The target was a putative pre-16S rRNA nuclease from bacteria.

Target sequence: MILGIDLGQRITGLATSESSLATPYKTIKHQSRKEALRKIIEICDELRVDKVVVGFVEGKIKSLFENFASALKKARPNFQIVLWDETLTTRQARQTMIKLQVPKIKRRKLEHEVAAAIILQSYLDSIRN

Starting binder sequence: QERERESEGERRERERRERERRRLLLHYRIIQYIIKIVGPDDPEFVRKLRARARKLMRKIKAQ

Computed backbone of the complex, before any changes:
């Protein structure tokens, strides 16, 4: 099982894949990245995850994603952890939901796990060669 | 053996088509997820999403 993560300050989107196709899974709420880490580890254990794809954004906050990935690796050394560039993913998630005619109110509820699925699928596409 | 004889242009086109198919399949799975999450609350929206999913699956099959 592969987990994709759209890590935010208070809200984190999750997606899963068994092989080559990503699916939105869940949004989690948290007060800190430490709380997010704990909740994500619990989900990884429940789903028997062995690879995690963490989305990151270039710039000043990149180290926050790197630190999160490092903490996750330290907590679960057997996980394969990948940092993946998500610079355009939030826009792509919104555009996808607009194309599907998702009402504006529902878009905000769903955009994080949809973004996580786009992140995960982008990574999965990159390793298919 | 035939893959080894594929030209670079043919390989890039096949990969583009496969990527497009995976993109369409991602959208299909996103639709199914949205139906699961919001379906009980909005049956008219679910009917619209199911119609879109059917149209999308026909497009996938035509690939």
């Amino acid at each position: 099982m592969i987990l994709g993560i759209d890590l935010g300050q208070r809200i984190t989107g999750l997606a899963t894949s068994e092989s080559s196709l990503a699916t939105p899974y869940k949004t989690i709420k948290h007060q800190s990245r430490k709380e997010a880490l704990r909740k994500i580890i619990e989900i990884c254990d429940e789903l028997r995850v062995d690879k995690v794809v963490v989305g990151f954004v270039e710039g000043k906050i990149k180290s926050l994603f790197e630190n999160f990935a490092s903490a996750l690796k330290k907590a679960r050394p057997n996980f394969q952890i990948v940092l993946w560039d998500e610079t355009l993913t939030t826009r792509q998630a919104r555009q996808t939901m607009i194309k599907l005619q998702v009402p504006k109110i529902k878009r905000r509820k769903l955009e994080h796990e949809v973004a996580a699925a786009i992140i995960l699928q982008s990574y999965l596409d990159s390793i298919r060669n | 053996q035939e893959r080894e004889r594929e030209s670079e242009g043919e390989r890039r086109e096949r990969e583009r088509r496969e990527r497009e198919r995976r993109r369409l399949l991602l959208h299909y799975r996103i639709i199914q997820y949205i139906i699961k999450i919001v379906g009980p609350d909005d049956p008219e929206f679910v009917r619209k999403l199911r119609a879109r999913a059917r149209k999308l699956m026909r497009k996938i099959k035509a690939q």

Every structure and outcome described here came from computational prediction, and none was measured in an assay.

The first variant carried R29N in the binder's first helix, where Arg29 had rested against target Leu21 and formed hydrogen bonds with target Thr23 and the Ala22 backbone. Predicted binding was stronger, and the variant became the working design. Asn29 kept both hydrogen bonds and lay against Thr23 instead of Leu21, while binder Leu26 lost contact with target Ile118. A short amide probably satisfied this target strand without the cost of ordering a long, flexible arginine.

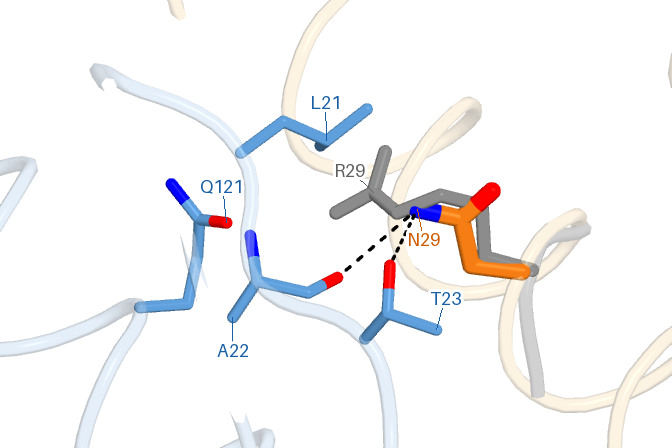
R29N, with the old side chain in gray, the new one in orange and target Leu21, Ala22, Thr23 and Gln121 in blue. In every panel, a dashed line is a polar contact in that particular model; the text counts only contacts that most of the models share.

H27E, Y33H and I37K were introduced together in the first helix. His27 had grazed target Thr96, Tyr33 had contacted target Pro24 and Tyr25 and hydrogen-bonded to Glu113, and Ile37 had leaned on target Leu110. The modelled interface improved, and all three replacements were carried forward. Glu27 formed a salt bridge with target Lys99, His33 added a hydrogen bond to the Pro24 backbone while preserving the tyrosine's contacts, and Lys37 paired with Glu113 without leaving Leu110. Better polar and charge matching was a plausible cause, although no single replacement could be credited.

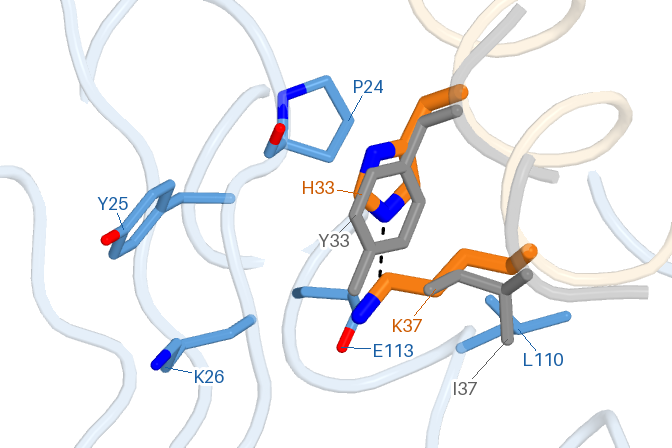
Y33H and I37K beside target Pro24, Tyr25, Leu110 and Glu113.

The next variant combined L26H with L49I and R52L in the second helix. Leu26 had sat against target Ala22, Ile118 and Gln121, Leu49 had brushed target Leu100, and Arg52 had contacted target Lys99 and Leu100, hydrogen-bonding to the Lys99 backbone. Predicted affinity decreased, so the working design stood. His26 gained a hydrogen bond to the backbone of target Ala117, but binder Asn29 lost its bond to Ala22. Ile49 remained peripheral and Leu52 had no lasting contact. A polar ring in a largely nonpolar site, or the loss of the arginine's contacts, may have been responsible.

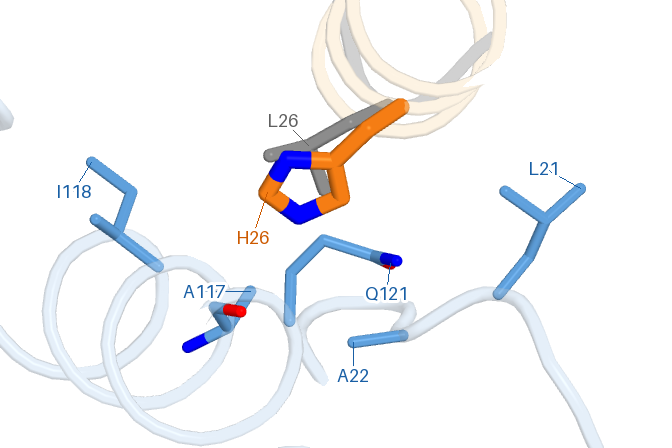
L26H among target Ala22, Ala117, Ile118 and Gln121.

L25I, N29S and H33Y altered the binder face along the target strand. Leu25 and Asn29 had both touched target Leu21, Asn29 had hydrogen-bonded to target Ala22 and Thr23, and His33 to target Pro24 and Glu113. This variant was predicted to bind more weakly and was set aside. Ile25 still reached Leu21, but Ser29 only skimmed the strand, Tyr33 lacked the bond to the Pro24 backbone, and binder Lys37 lost its salt bridge. Serine seemed too short, and tyrosine differently shaped, to reproduce the bonds to the strand.

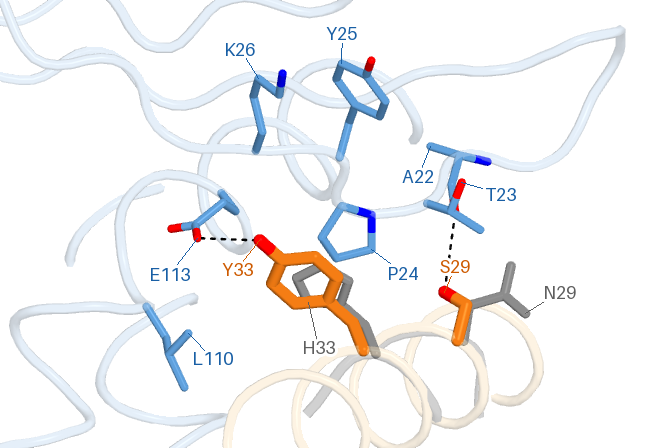
H33Y and N29S near target Ala22, Thr23, Pro24, Tyr25 and Glu113.

R23Q replaced a first-helix arginine that had made no persistent contact with the target. Predicted binding was essentially unchanged, and the replacement was not kept. Gln23 hydrogen-bonded to target Asp125, and binder Glu18 gained a salt bridge with target Arg128. Such polar pairs at the rim of an interface may have gained little over contact with water.

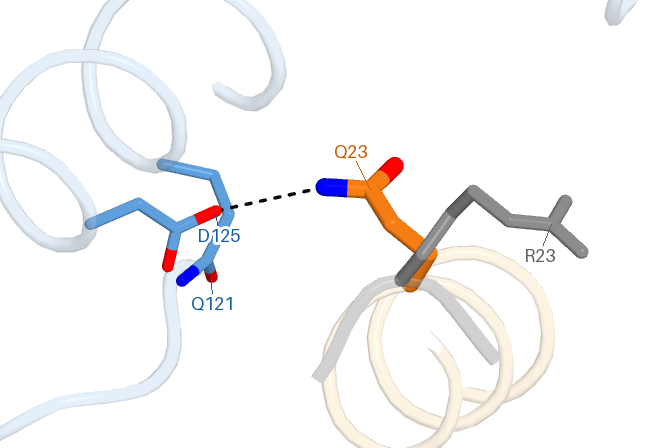
R23Q with target Gln121 and Asp125.

E20R, F45L and I60V followed. Binder Glu20 and Ile60 had not engaged the target, whereas Phe45, in the second helix, had covered the target loop of Gln101, Val102 and Pro103. The predicted effect was positive, and this variant became the working design. Arg20 and Val60 stayed clear of the target, and Leu45 touched the loop only lightly. Elsewhere, binder Leu26 reached target Ala117, binder Ile34 reached target Met97, and the salt bridge to target Lys106 passed from binder Asp41 to Asp42. The first helix may have settled more closely, but the replaced residues' own contacts did not explain the gain.

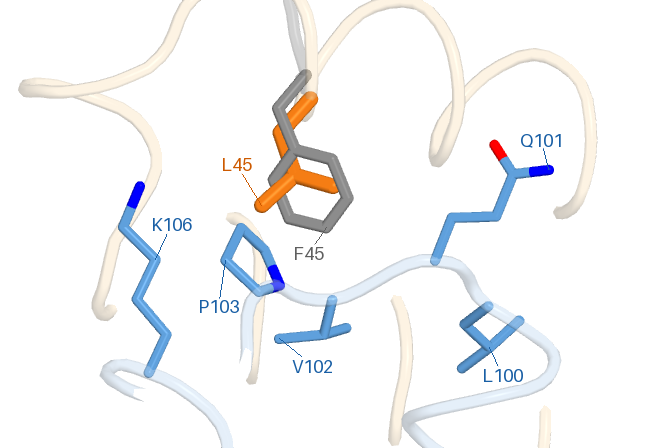
F45L beside target Leu100, Gln101, Val102, Pro103 and Lys106.

I30W was tested alone, at a first-helix position where isoleucine had nestled against target Pro24 and Val114. Predicted affinity decreased sharply, and Ile30 was retained. Trp30 additionally reached target Thr96, Ala117 and Ile118 and hydrogen-bonded to the Ala22 backbone. However, binder Asn29 lost its own bond to Ala22, binder Leu26 left Ala117, and binder His33 no longer packed against target Glu113. The indole was probably too large for the site, making its extra contacts at its neighbors' expense.

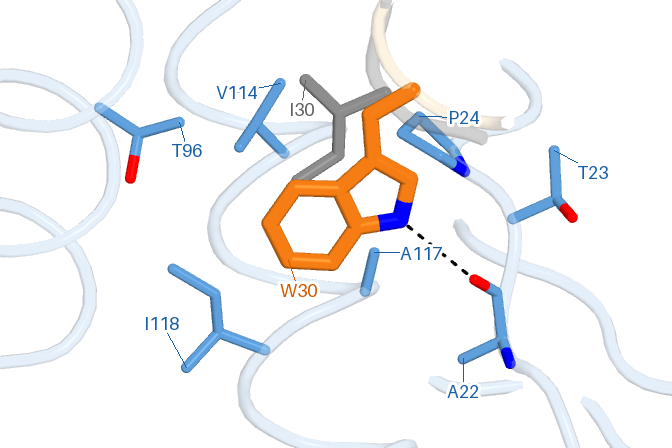
I30W among target Ala22, Pro24, Thr96, Val114, Ala117 and Ile118.

Another variant carried R5G, V38N and R52I. Arg5, in the binder's N-terminal loop, had no target partner, Val38 had lain against target Lys106, and Arg52 had touched target Leu100 while close to the like-charged Lys99. The predicted effect was neutral, leaving the working design as it was. Asn38 hydrogen-bonded to Lys106 and Ile52 contacted target Leu100 and Gln101, but binder Asp42 lost its salt bridge to Lys106 and binder Lys37 left target Leu110. Gains and losses may have cancelled.

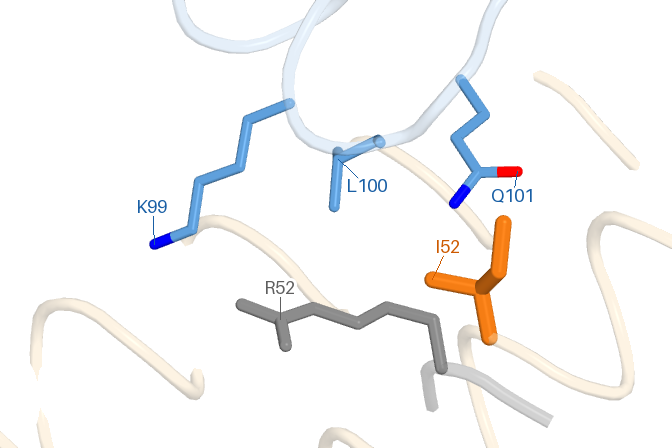
R52I with target Lys99, Leu100 and Gln101.

V38N and R52I, at the positions facing target Lys106 and Leu100, were then combined with E13A, which replaced a first-helix glutamate outside the interface. Predicted affinity stayed about the same, and nothing was adopted. Asn38 and Ile52 made the same contacts as in the preceding variant. The two results suggested that binder position 52 did not strictly require arginine.

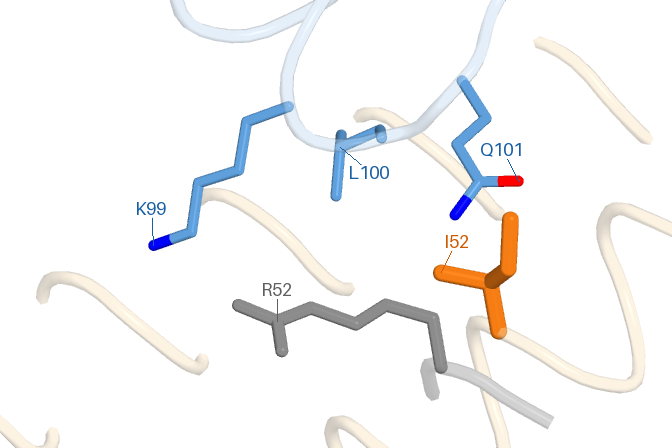
R52I, in the variant containing E13A, near target Lys99, Leu100 and Gln101.

E27Q, K37V and V38Y were made together. In the working design, Glu27 had only fleeting contact with target Lys99 and Leu100, Lys37 engaged target Leu110 and Glu113, and Val38 met target Lys106. The modelled interface deteriorated, and the variant was dropped. Tyr38 spanned Lys106 and Leu110, Gln27 grazed target Thr96, and Val37 fell out of contact. Losing the lysine, which supplied both a nonpolar stem and a charge opposite to Glu113, was a likely contributor.

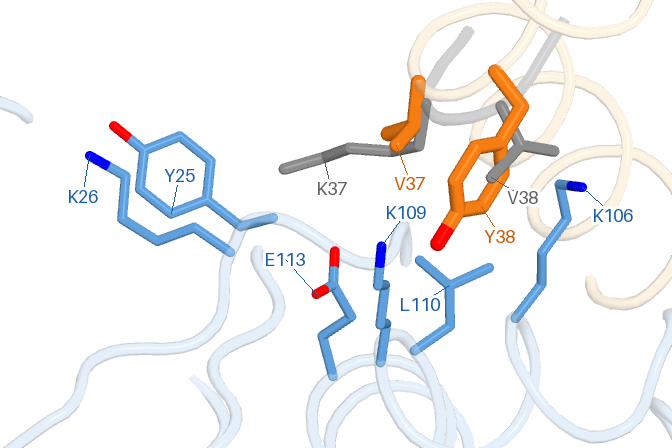
V38Y and K37V near target Lys106, Leu110 and Glu113.

I31A shortened a first-helix side chain that had rested on target Leu100. Predicted binding was neither stronger nor weaker, and Ile31 stayed. Ala31 still touched Leu100, binder Arg52 no longer did, and binder Ile30 gained contact with target Thr96. Bulk at position 31 therefore appeared dispensable.

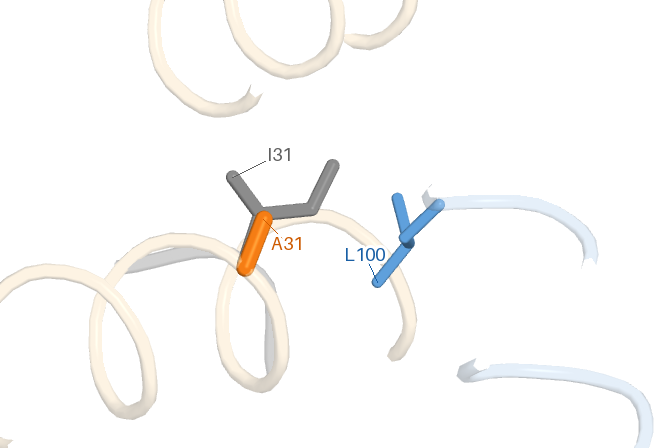
I31A next to target Leu100.

The variant with E15Y, I30Q and H33M changed a binder glutamate that lacked target contacts, the isoleucine against target Pro24 and Val114, and the histidine bonded to target Pro24 and Glu113. The predicted effect was strongly negative, and none was retained. The binder could not be placed reliably on the target, so no new contacts could be assigned. A polar group at the nonpolar position 30, together with the removal of the histidine's hydrogen bonds, may have undermined the center of the interface.

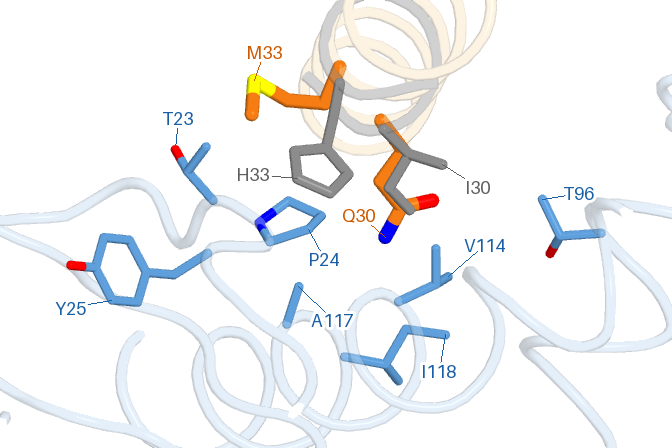
H33M and I30Q with target Pro24, Tyr25 and Val114.

N29V, L45E and L49K involved both binder helices. Asn29 had hydrogen-bonded to target Ala22 and Thr23, Leu45 had lightly touched the target loop around Val102, and Leu49 had lain against target Leu100. Predicted binding was weaker, and the working design was kept. Glu45 met target Pro103, and Lys49 bonded to the backbone of target Leu100 and Gln101. Val29 contacted target Leu21 and Thr23 without hydrogen bonds, and binder Leu26 lost Ala22 and Ala117 on the target. The new bonds from the second helix apparently did not offset the losses along the first.

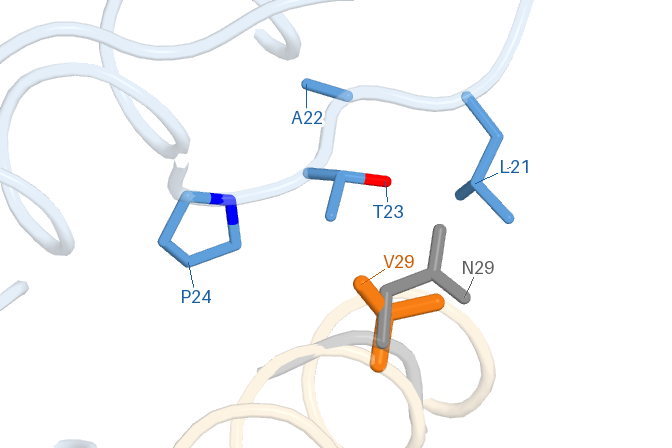
N29V beside target Leu21, Ala22, Thr23 and Pro24.

R19E, L26G and I31S came next. Arg19 had brushed target Asp125, Leu26 had fitted among target Ala22, Ala117, Ile118 and Gln121, and Ile31 had touched target Leu100. The variant was predicted to bind much more weakly and was discarded. Ser31 kept the Leu100 contact, but Glu19 and Gly26 had no stable partners, and binder Leu25 parted from target Leu21. Since alanine had been tolerated at position 31, the likeliest cause was the glycine, which removed a nonpolar side chain and tends to destabilize helices, although its effect was not isolated.

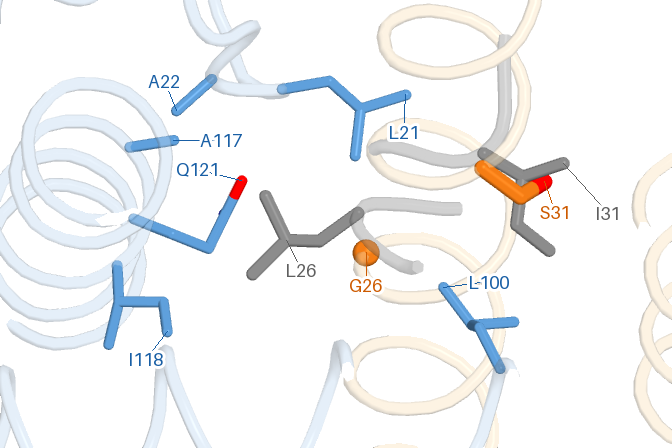
L26G and I31S with target Ala22, Leu100, Ala117, Ile118 and Gln121.

E2P replaced a glutamate in the binder's N-terminal loop that had not engaged the target. Predicted affinity showed no appreciable change, and the proline was not carried forward. Pro2 also lacked contacts, presumably lying too far from the interface to matter.

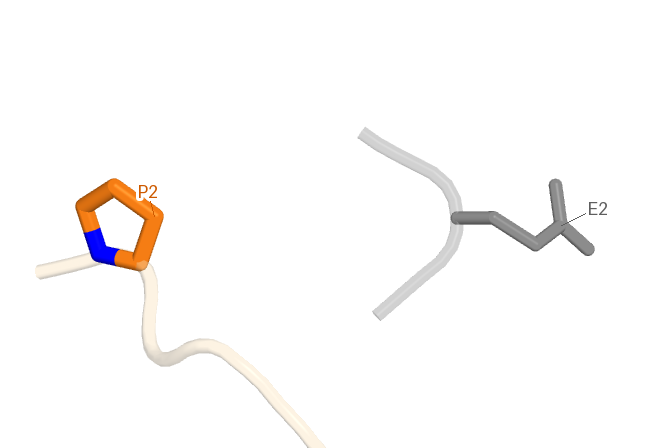
E2P, with the old binder laid onto the new pose and no target residue close enough to be drawn.

L26M, N29Y and K37Q were then combined. Leu26 had contacted target Ala22, Ala117, Ile118 and Gln121, Asn29 had bonded to target Ala22 and Thr23, and Lys37 had paired with target Glu113. The modelled interface deteriorated markedly, and the variant was rejected. Met26 retained only Ile118 and Gln121, Tyr29 lay on the strand without hydrogen bonds, and Gln37 touched target Leu110 without a salt bridge. Binder His33 also lost its bond to target Pro24 and its contact with Tyr25. The large effect probably reflected several anchors loosening at once.

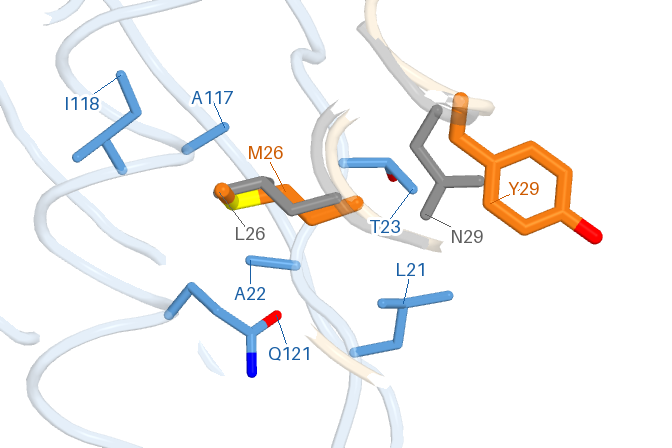
L26M and N29Y near target Leu21, Ala22, Thr23, Ala117, Ile118 and Gln121.

Q32M changed a first-helix glutamine with no regular target contact. Predicted binding remained comparable, and Gln32 was kept. Met32 found no partner either, which suggested that this position faced away from the target despite adjoining binder His33.

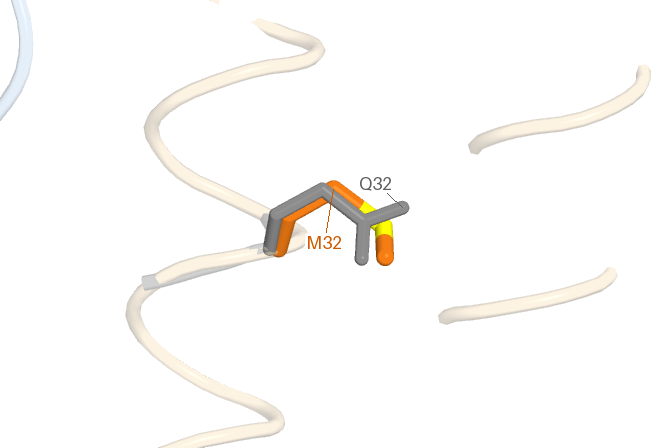
Q32M, with no target residue near enough to be drawn.

N29F, I30Y and K37L replaced the asparagine bonded to target Ala22 and Thr23, the isoleucine on target Pro24 and Val114, and the lysine paired with target Glu113. Predicted affinity decreased greatly, and the working design was unchanged. No dependable binding arrangement emerged from which to read contacts. Phenylalanine and leucine side chains could not supply the former polar interactions, and tyrosine may have crowded position 30 as tryptophan seemed to have done.

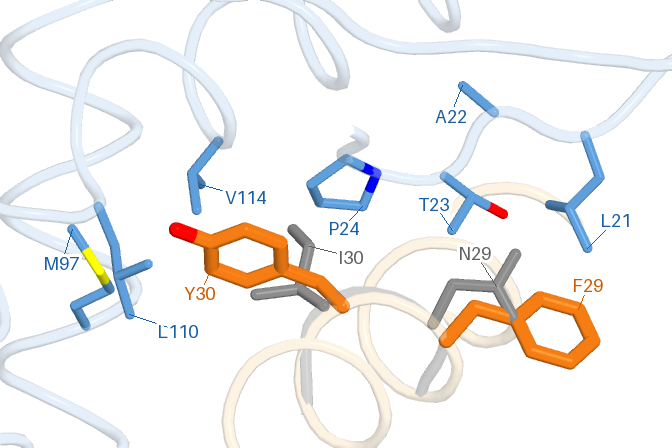
I30Y and N29F, with the variant laid onto the earlier design's pose, near target Ala22, Thr23, Pro24 and Val114.

The best design overall carried E20R, H27E, R29N, Y33H, I37K, F45L and I60V. It was predicted to bind far more tightly than the starting binder, and its interface was modelled with confidence.

Final binder sequence: QERERESEGERRERERRERRRRRLLLEYNIIQHIIKKVGPDDPELVRKLRARARKLMRKVKAQ

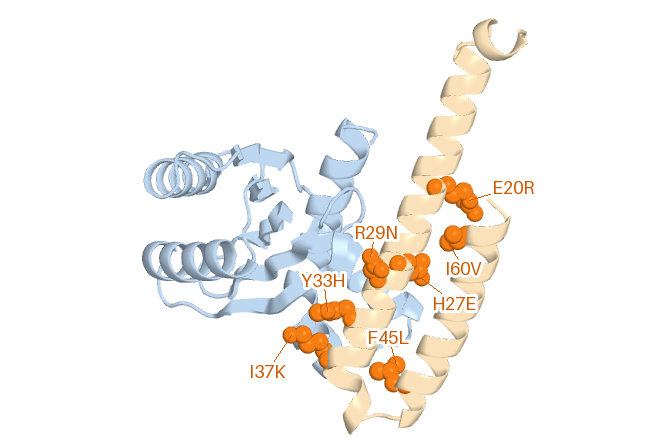
The whole final complex, with the target in pale blue, the binder in pale orange and side chains that differ from the start as orange spheres.

Overall, the predictions favored a binder whose first helix combined medium-sized aliphatic side chains with well-placed polar ones. Binder Leu26 fitted against target Ala22, Ala117, Ile118 and Gln121, and binder Ile30 against target Pro24 and Val114. A short amide at position 29 hydrogen-bonded to target Ala22 and Thr23, histidine at 33 linked the target's Pro24 backbone and Glu113, and lysine at 37 met both target Leu110 and Glu113. Of these five positions, only 29 and 30 were tested by single replacements, so the other preferences were inferred from combined variants. Binder Arg22 paired with target Asp125, binder Asp42 with target Lys106, and binder Leu25 and Ile34 added nonpolar contacts, although their individual contributions were not established.

The predictions tolerated alanine at binder position 31, asparagine at 38 together with isoleucine at 52, and several changes outside the interface. They disfavored tryptophan at 30, as well as variants that put tyrosine or glutamine there, replaced Leu26, or removed the hydrogen bonds at 29 and 33 or the charge at 37. Added contacts did not raise predicted affinity when they came at the expense of these central interactions.